Student: The target is a Bacillales protein annotated as containing a cysteinyl-tRNA ligase anticodon binding domain, and the binder is a nanobody, numbered sequentially along its chain.

Target: MSIRDTEILINKDDKENRITKSDVKEVFMEDHTVVITGKKGQELLREKTDIKKAKVREGFLYHHYPWSEQDPYADDYKLWTLEDRTVGENVNAILYERRKAIREGDKKKIKHLRMDLNELGFVVKDKGEDQYIRNFHN

Starting nanobody: EVQLVESGGGLVQAGGSLRLFCAASGFTVSRYIMAWLRQAPGKRREWVALIPKSGSTHYADSVKDRFTISRDNAKNTVSLQMNSLKPEDTAIYFCARVVGPLFDLWGQGTQVTVSS

Computed backbone of the complex, before any changes:
Amino acid sequence: MSIRDTEILINKDDKENRITKSDVKEVFMEDHTVVITGKKGQELLREKTDIKKAKVREGFLYHHYPWSEQDPYADDYKLWTLEDRTVGENVNAILYERRKAIREGDKKKIKHLRMDLNELGFVVKDKGEDQYIRNFHN
Amino acid sequence: EVQLVESGGGLVQAGGSLRLFCAASGFTVSRYIMAWLRQAPGKRREWVALIPKSGSTHYADSVKDRFTISRDNAKNTVSLQMNSLKPEDTAIYFCARVVGPLFDLWGQGTQVTVSS
């Protein structure tokens, strides 16, 4: 990950992704994981790092990115259960499949299904096998 | 004007196969999440299959391993291959565009009838 004055570059899995600074709403770090949120409340990046929080903060603040000490959406998450009726059937199917992937330790599938949920307007956050979800909209 | 038009519905015997097509105009299907839903008489419309922009596929439990959603970007179409059809699959099938959690554009639907 390279932090620049106008963009953030991420090179991972043989792909280069760019995040334009003007699309960034908040940057925070939680449990050794850097999270970048966009203007709509979506997650633009969720990436583990061995870099200490203080150094990560310094990097983003040096380039004038908006830093938050805590997840600004922390209170929006709710625990998803198998009996959930508040999200669409398609979202429930993905969350069910993702719960199975978590139990099996399939890290690639866990990440892929998070990306699918983001396309449907949901952010998921894991605590063990529990999945906490929040929605975001335009 | 944006539009979705479904086709390929018909009468088929149980155990048979049918392929549905959805033609999109006024937008590019590869830039959206696309879905199939169905509505049986007297029942609520239910989700059947989903194809995100990435090309991954997701299915309702009732059709998993029997139905296959696919996308043809060159023809700007989405299709649903339905195998091992059961009388319970009898419904009007709708193609839909998905924006966030919402199905924001629908076709008119195509009837599928599975006889025992």

Where does it sit?

Tutor: Against a largely helical surface, where the target's Ile94 and Leu120 lie among the acidic Glu89, Glu97, Asp116 and Glu119. CDR2 makes much of the contact, helped by Ile33 in CDR1 and the framework's Trp47. All structures and binding effects here are computed predictions, not measurements.

Student: What does Phe103Tyr do in the nanobody's CDR3?

Tutor: Predicted binding is greatly improved, and this mutant becomes the parent sequence. Tyrosine adds a hydroxyl, but either ring only grazes the target's Asn90, so the contacts do not explain the gain.

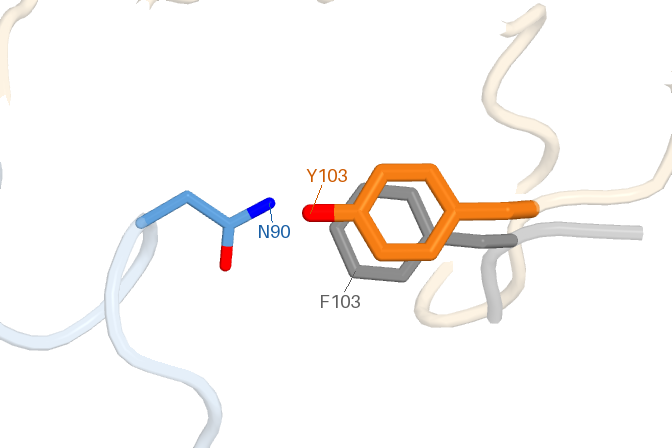
Phe103Tyr beside Asn90, with the old side chain gray, the new one orange and target residues blue. Throughout, dashed lines are the polar contacts of just the one model drawn; the discussion ignores those that don't recur across predictions.

Student: And His58Gly, in CDR2?

Tutor: Predicted binding is sharply reduced, so the parent stays. Histidine rests against the target's Ile94 and hydrogen-bonds to Glu97 and Asp116. Glycine has no side chain for either job, and no reliable pose emerges.

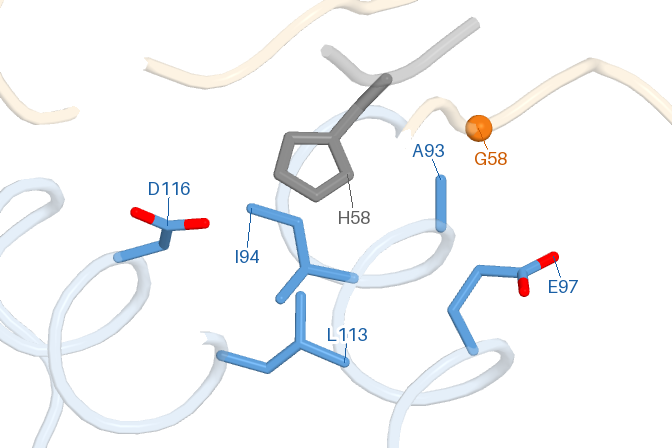
His58Gly with the target's Ile94, Glu97 and Asp116.

Student: What about Gly100Tyr in CDR3?

Tutor: It leaves predicted binding essentially unchanged and is not kept. Glycine skims the target's Glu119, Leu120 and Gly121, whereas tyrosine lies against Leu120 and Phe122. There is room for a ring, but no evident reward.

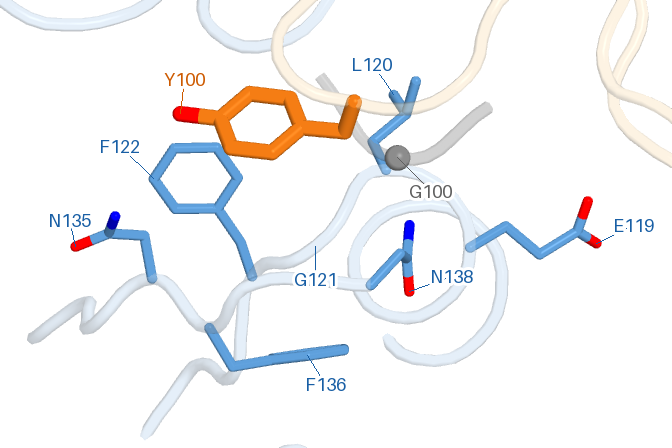
Gly100Tyr with the target's Leu120, Gly121 and Phe122.

Student: How does Leu50Asn/Ser56Tyr/Gly100Leu fare?

Tutor: Predicted binding is much reduced, with no dependable pose, and the mutant is dropped. In CDR2, it gives up Leu50's nonpolar contact with the target's Leu120 and replaces Ser56, which hydrogen-bonds to Asp116, with a bulky ring. Either could hurt, as could the leucine at 100.

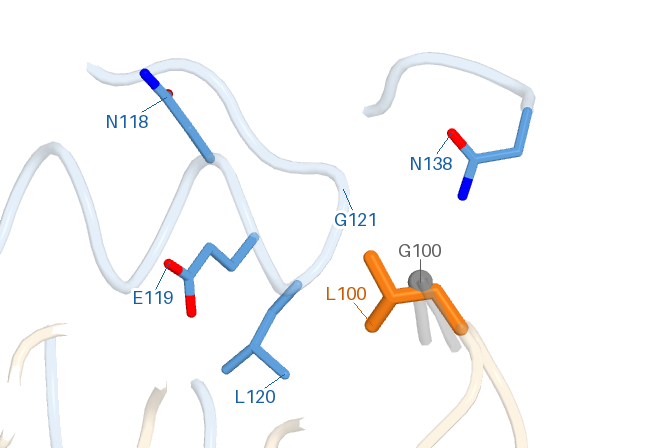
Gly100Leu with the target's Glu119, Leu120 and Gly121.

Student: And Leu50Pro by itself?

Tutor: The parent stays, because predicted binding is heavily reduced. The model finds no convincing placement. Proline probably cannot replace leucine against the target's Leu120, and it may also distort the nanobody's strand.

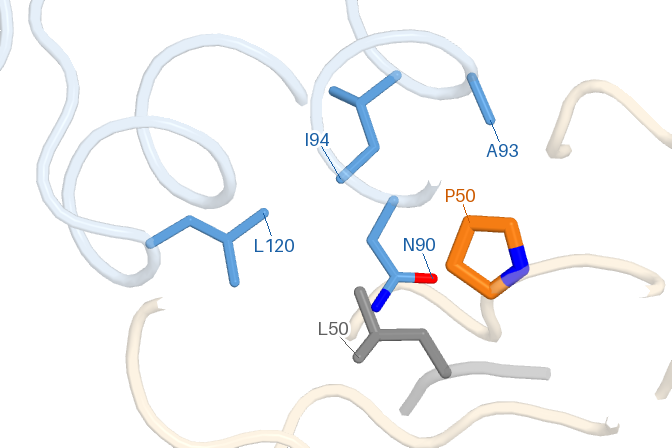
Leu50Pro with the target's Asn90, Ile94 and Leu120.

Student: What comes of Ile33Val/Gly100Tyr/Pro101Asn?

Tutor: Predicted binding is improved, and all three pass into the parent sequence. Valine keeps isoleucine's contact with the target's Glu119 but loosens from Leu120, while tyrosine meets Leu120, Gly121 and Phe136. Where proline merely brushed Leu120, Asn101 forms a backbone-to-backbone hydrogen bond with it and also bonds to His137. Proline lacks a backbone NH, so replacing it plausibly helps, though that substitution is not isolated.

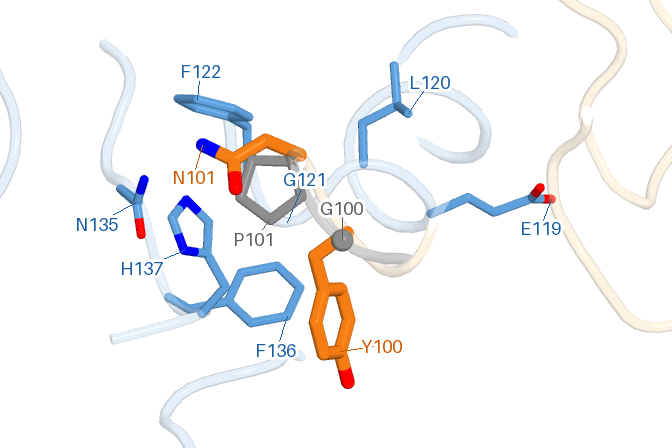
Gly100Tyr/Pro101Asn with the target's Leu120, Gly121, Phe136 and His137.

Student: What does Lys53Arg do in CDR2?

Tutor: Predicted binding is about the same, so lysine stays. Both residues lean on the target's Glu119 and hydrogen-bond to it through the backbone. Arginine adds a salt bridge, whose benefit may be offset by the cost of shedding water.

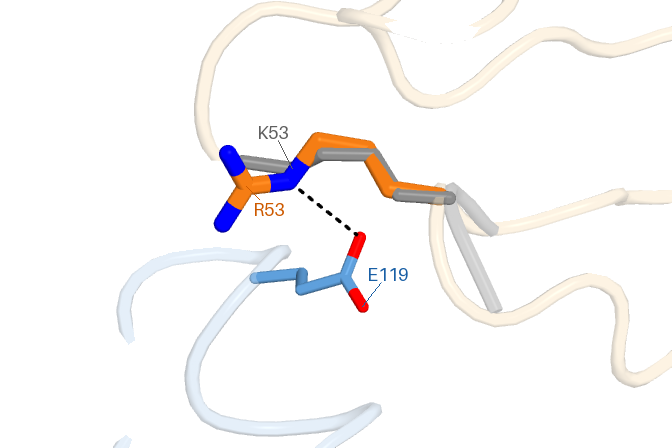
Lys53Arg with the target's Glu119.

Student: And Pro52Phe/Lys53Thr/His58Phe, all in CDR2?

Tutor: This combination reduces predicted binding and is set aside. Phe52 extends proline's contact with the target's Asp116 to Ile94, Glu119 and Leu120. Thr53 still holds Glu119, while Phe58 loses histidine's hydrogen bonds. The nanobody's Leu50 shifts from Leu120 toward Asn90, perhaps through crowding, but no single substitution can be blamed.

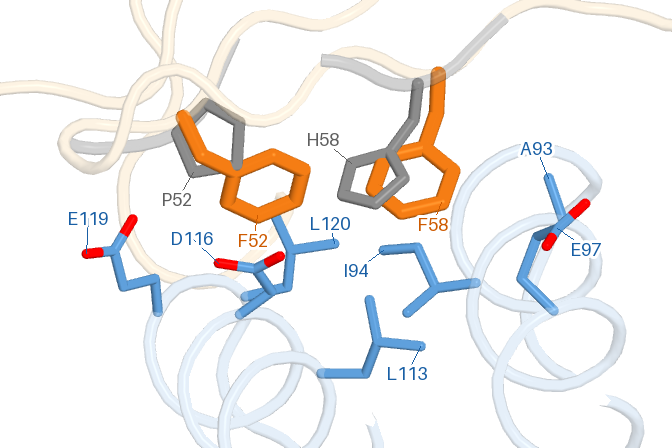
Pro52Phe/His58Phe with the target's Ile94, Glu97, Asp116 and Leu120.

Student: What if His58Phe comes alone?

Tutor: Then predicted binding is practically unchanged, and the parent keeps histidine. Phenylalanine forfeits the hydrogen bonds to the target's Glu97 and Asp116 but covers Ala93, Ile94, Glu97 and Leu113, while Leu50 slips off Leu120. Given the glycine result, filling this space seems to matter, with nonpolar contact able to stand in for hydrogen bonds.

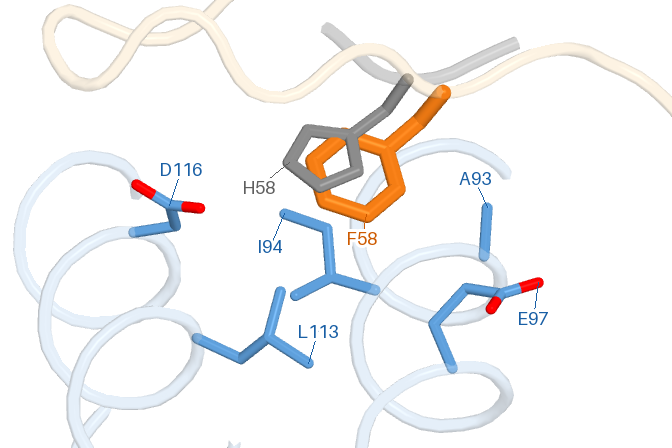
His58Phe with the target's Ala93, Ile94, Glu97 and Leu113.

Student: And Leu50Asn alone?

Tutor: Predicted binding is reduced, so leucine remains. Asparagine only grazes the target's Asn90 and Leu120. Although similar in size to leucine, its polar amide is probably a poor partner for that hydrophobic side chain.

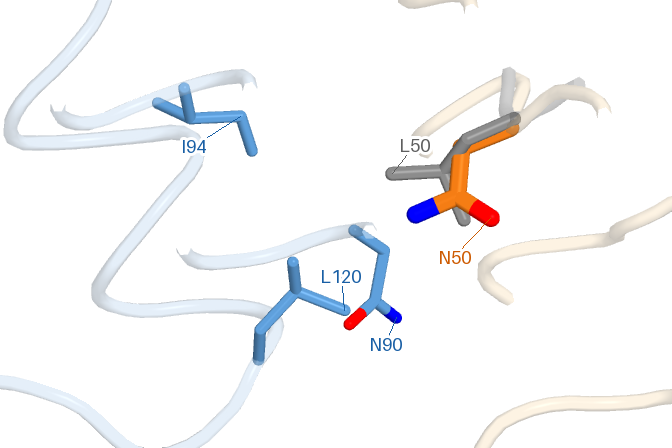
Leu50Asn with the target's Asn90, Ile94 and Leu120.

Student: How about Tyr100Thr?

Tutor: There is no real change in predicted binding, and tyrosine is retained. Threonine stays against the target's Gly121 and exchanges contact with Leu120 and Phe136 for a hydrogen bond to Asn138. The nanobody's Tyr103 also bonds to Asn90. Position 100 appears tolerant.

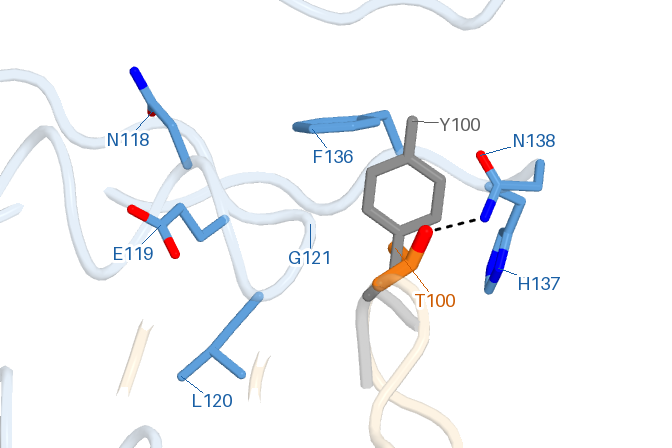
Tyr100Thr with the target's Gly121, Phe136 and Asn138.

Student: What happens with Leu50Arg/Lys53Tyr/Ser54His?

Tutor: Predicted binding is severely reduced, leaving the parent as it is. With no trustworthy pose, the cause is uncertain. Arginine puts a charge where leucine met the target's Leu120, and rings replace Lys53, beside Glu119, and Ser54, at the edge of His112, Asp116 and Glu119.

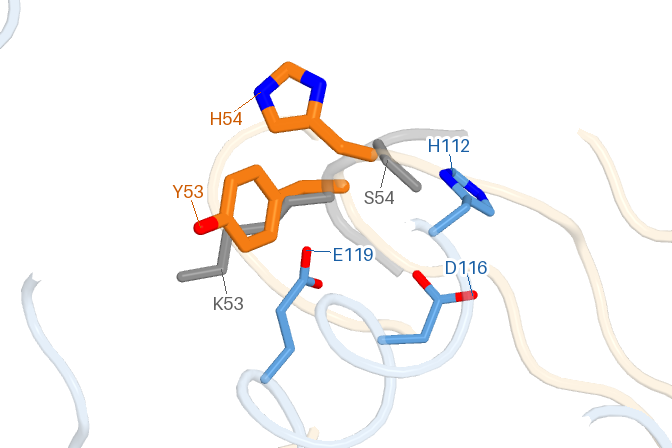
Lys53Tyr/Ser54His laid onto the parent's pose, with the target's His112, Asp116 and Glu119.

Student: And Pro52Leu?

Tutor: Predicted binding is improved, making this the parent sequence. Proline touches the target's Asp116, whereas leucine also reaches Glu119 and Leu120. The nanobody's Ser54 gains a backbone hydrogen bond to Glu119 and Asn101 meets Phe122, though Val33 eases off Glu119. Leucine probably fills space around Leu120 and lets CDR2 settle closer.

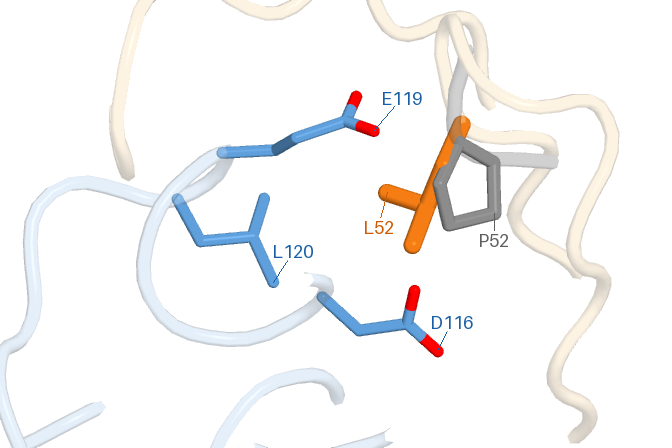
Pro52Leu with the target's Asp116, Glu119 and Leu120.

Student: What does Leu50His/His58Tyr/Tyr103Leu give?

Tutor: A large reduction in predicted binding, so it is discarded. His50 touches the target's Asn90 as well as Leu120, but Leu52 loses Leu120. Tyr58 keeps a hydrogen bond to Asp116 but not Glu97, and Leu103 has no lasting target contact. The nanobody's Trp47 also loses a backbone bond to Glu89. Removing the helpful Tyr103 may contribute, but the effects cannot be separated.

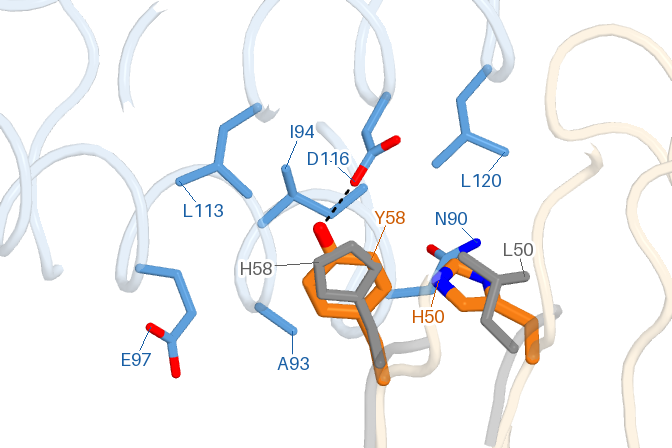
Leu50His/His58Tyr with the target's Asn90, Glu97, Asp116 and Leu120.

Student: And Val33Ser/Leu50Tyr/Ser56Ala?

Tutor: Here predicted binding is strongly reduced, and the parent stands. Ser33 gains a hydrogen bond to the target's Glu119, and Tyr50 gains one to Asn90 while still touching Leu120. However, alanine cannot make Ser56's bonds to His112 and Asp116, Trp47 loses its bond to Glu89, and Leu52 leaves Glu119. The new bonds apparently cannot offset the disruption.

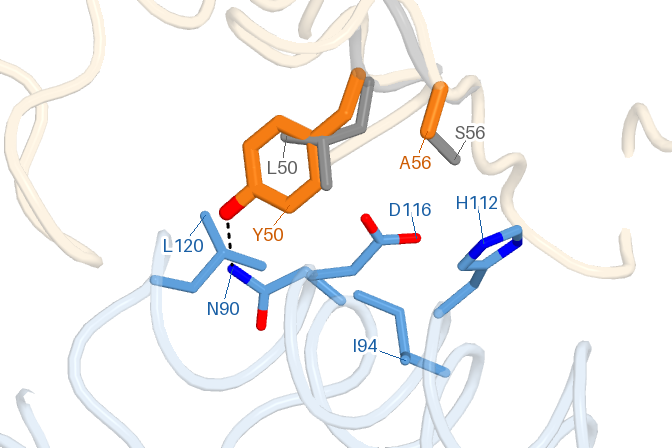
Leu50Tyr/Ser56Ala with the target's Asn90, His112, Asp116 and Leu120.

Student: What about Val99Ile in CDR3?

Tutor: Predicted binding is effectively unchanged, and valine stays. Neither side chain makes sustained contact with the target, so the extra carbon presumably has nothing to engage.

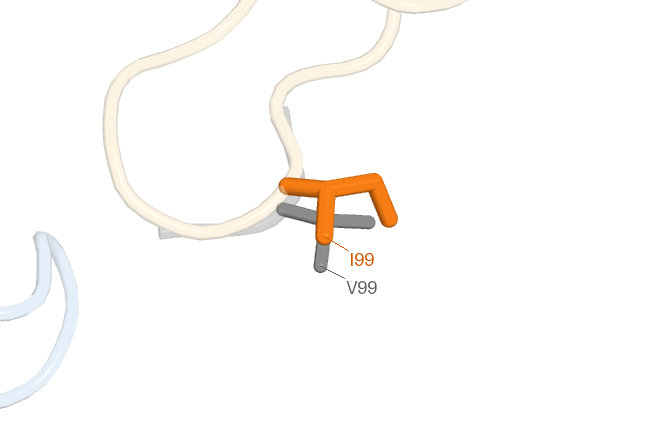
Val99Ile, with no target residue near enough to draw.

Student: Which design is best overall?

Tutor: The one carrying Ile33Val/Pro52Leu/Gly100Tyr/Pro101Asn/Phe103Tyr. Its predicted binding is greatly improved over the start, and its interface is modelled with confidence.

Final nanobody: EVQLVESGGGLVQAGGSLRLFCAASGFTVSRYVMAWLRQAPGKRREWVALILKSGSTHYADSVKDRFTISRDNAKNTVSLQMNSLKPEDTAIYFCARVVYNLYDLWGQGTQVTVSS

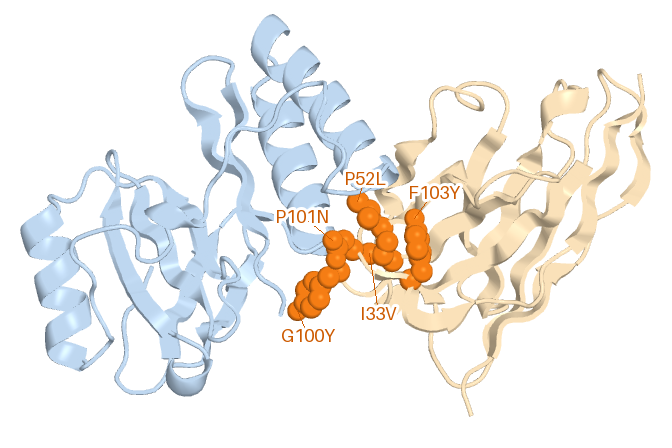
The final complex, with the target pale blue, the nanobody pale orange and side chains that differ from the start as orange spheres.

Student: So what does this target want from a binder?

Tutor: The predictions favor leucines at nanobody positions 50 and 52, against the target's Leu120, and a ring at 58, histidine or phenylalanine, over Ile94. They also favor Tyr103, for reasons the contacts leave open.

Around that core, the best model has Trp47 against the target's Glu89, Asn90 and Ala93, the small polar Ser56 bonding to His112 and Asp116, and Lys53 and Ser54 holding Glu119 through backbone bonds. Asn101 links to Leu120 and His137, though its own contribution is uncertain. Positions 53, 99 and 100 allow some variation.

The predictions argue against glycine at 58 and against proline or asparagine at 50. Histidine, tyrosine and arginine at 50 also fare poorly, though they appear only in combinations. An added salt bridge or hydrogen bond does not reliably improve predicted binding, so preserving the nonpolar fit around the target's Leu120 and Ile94 comes first.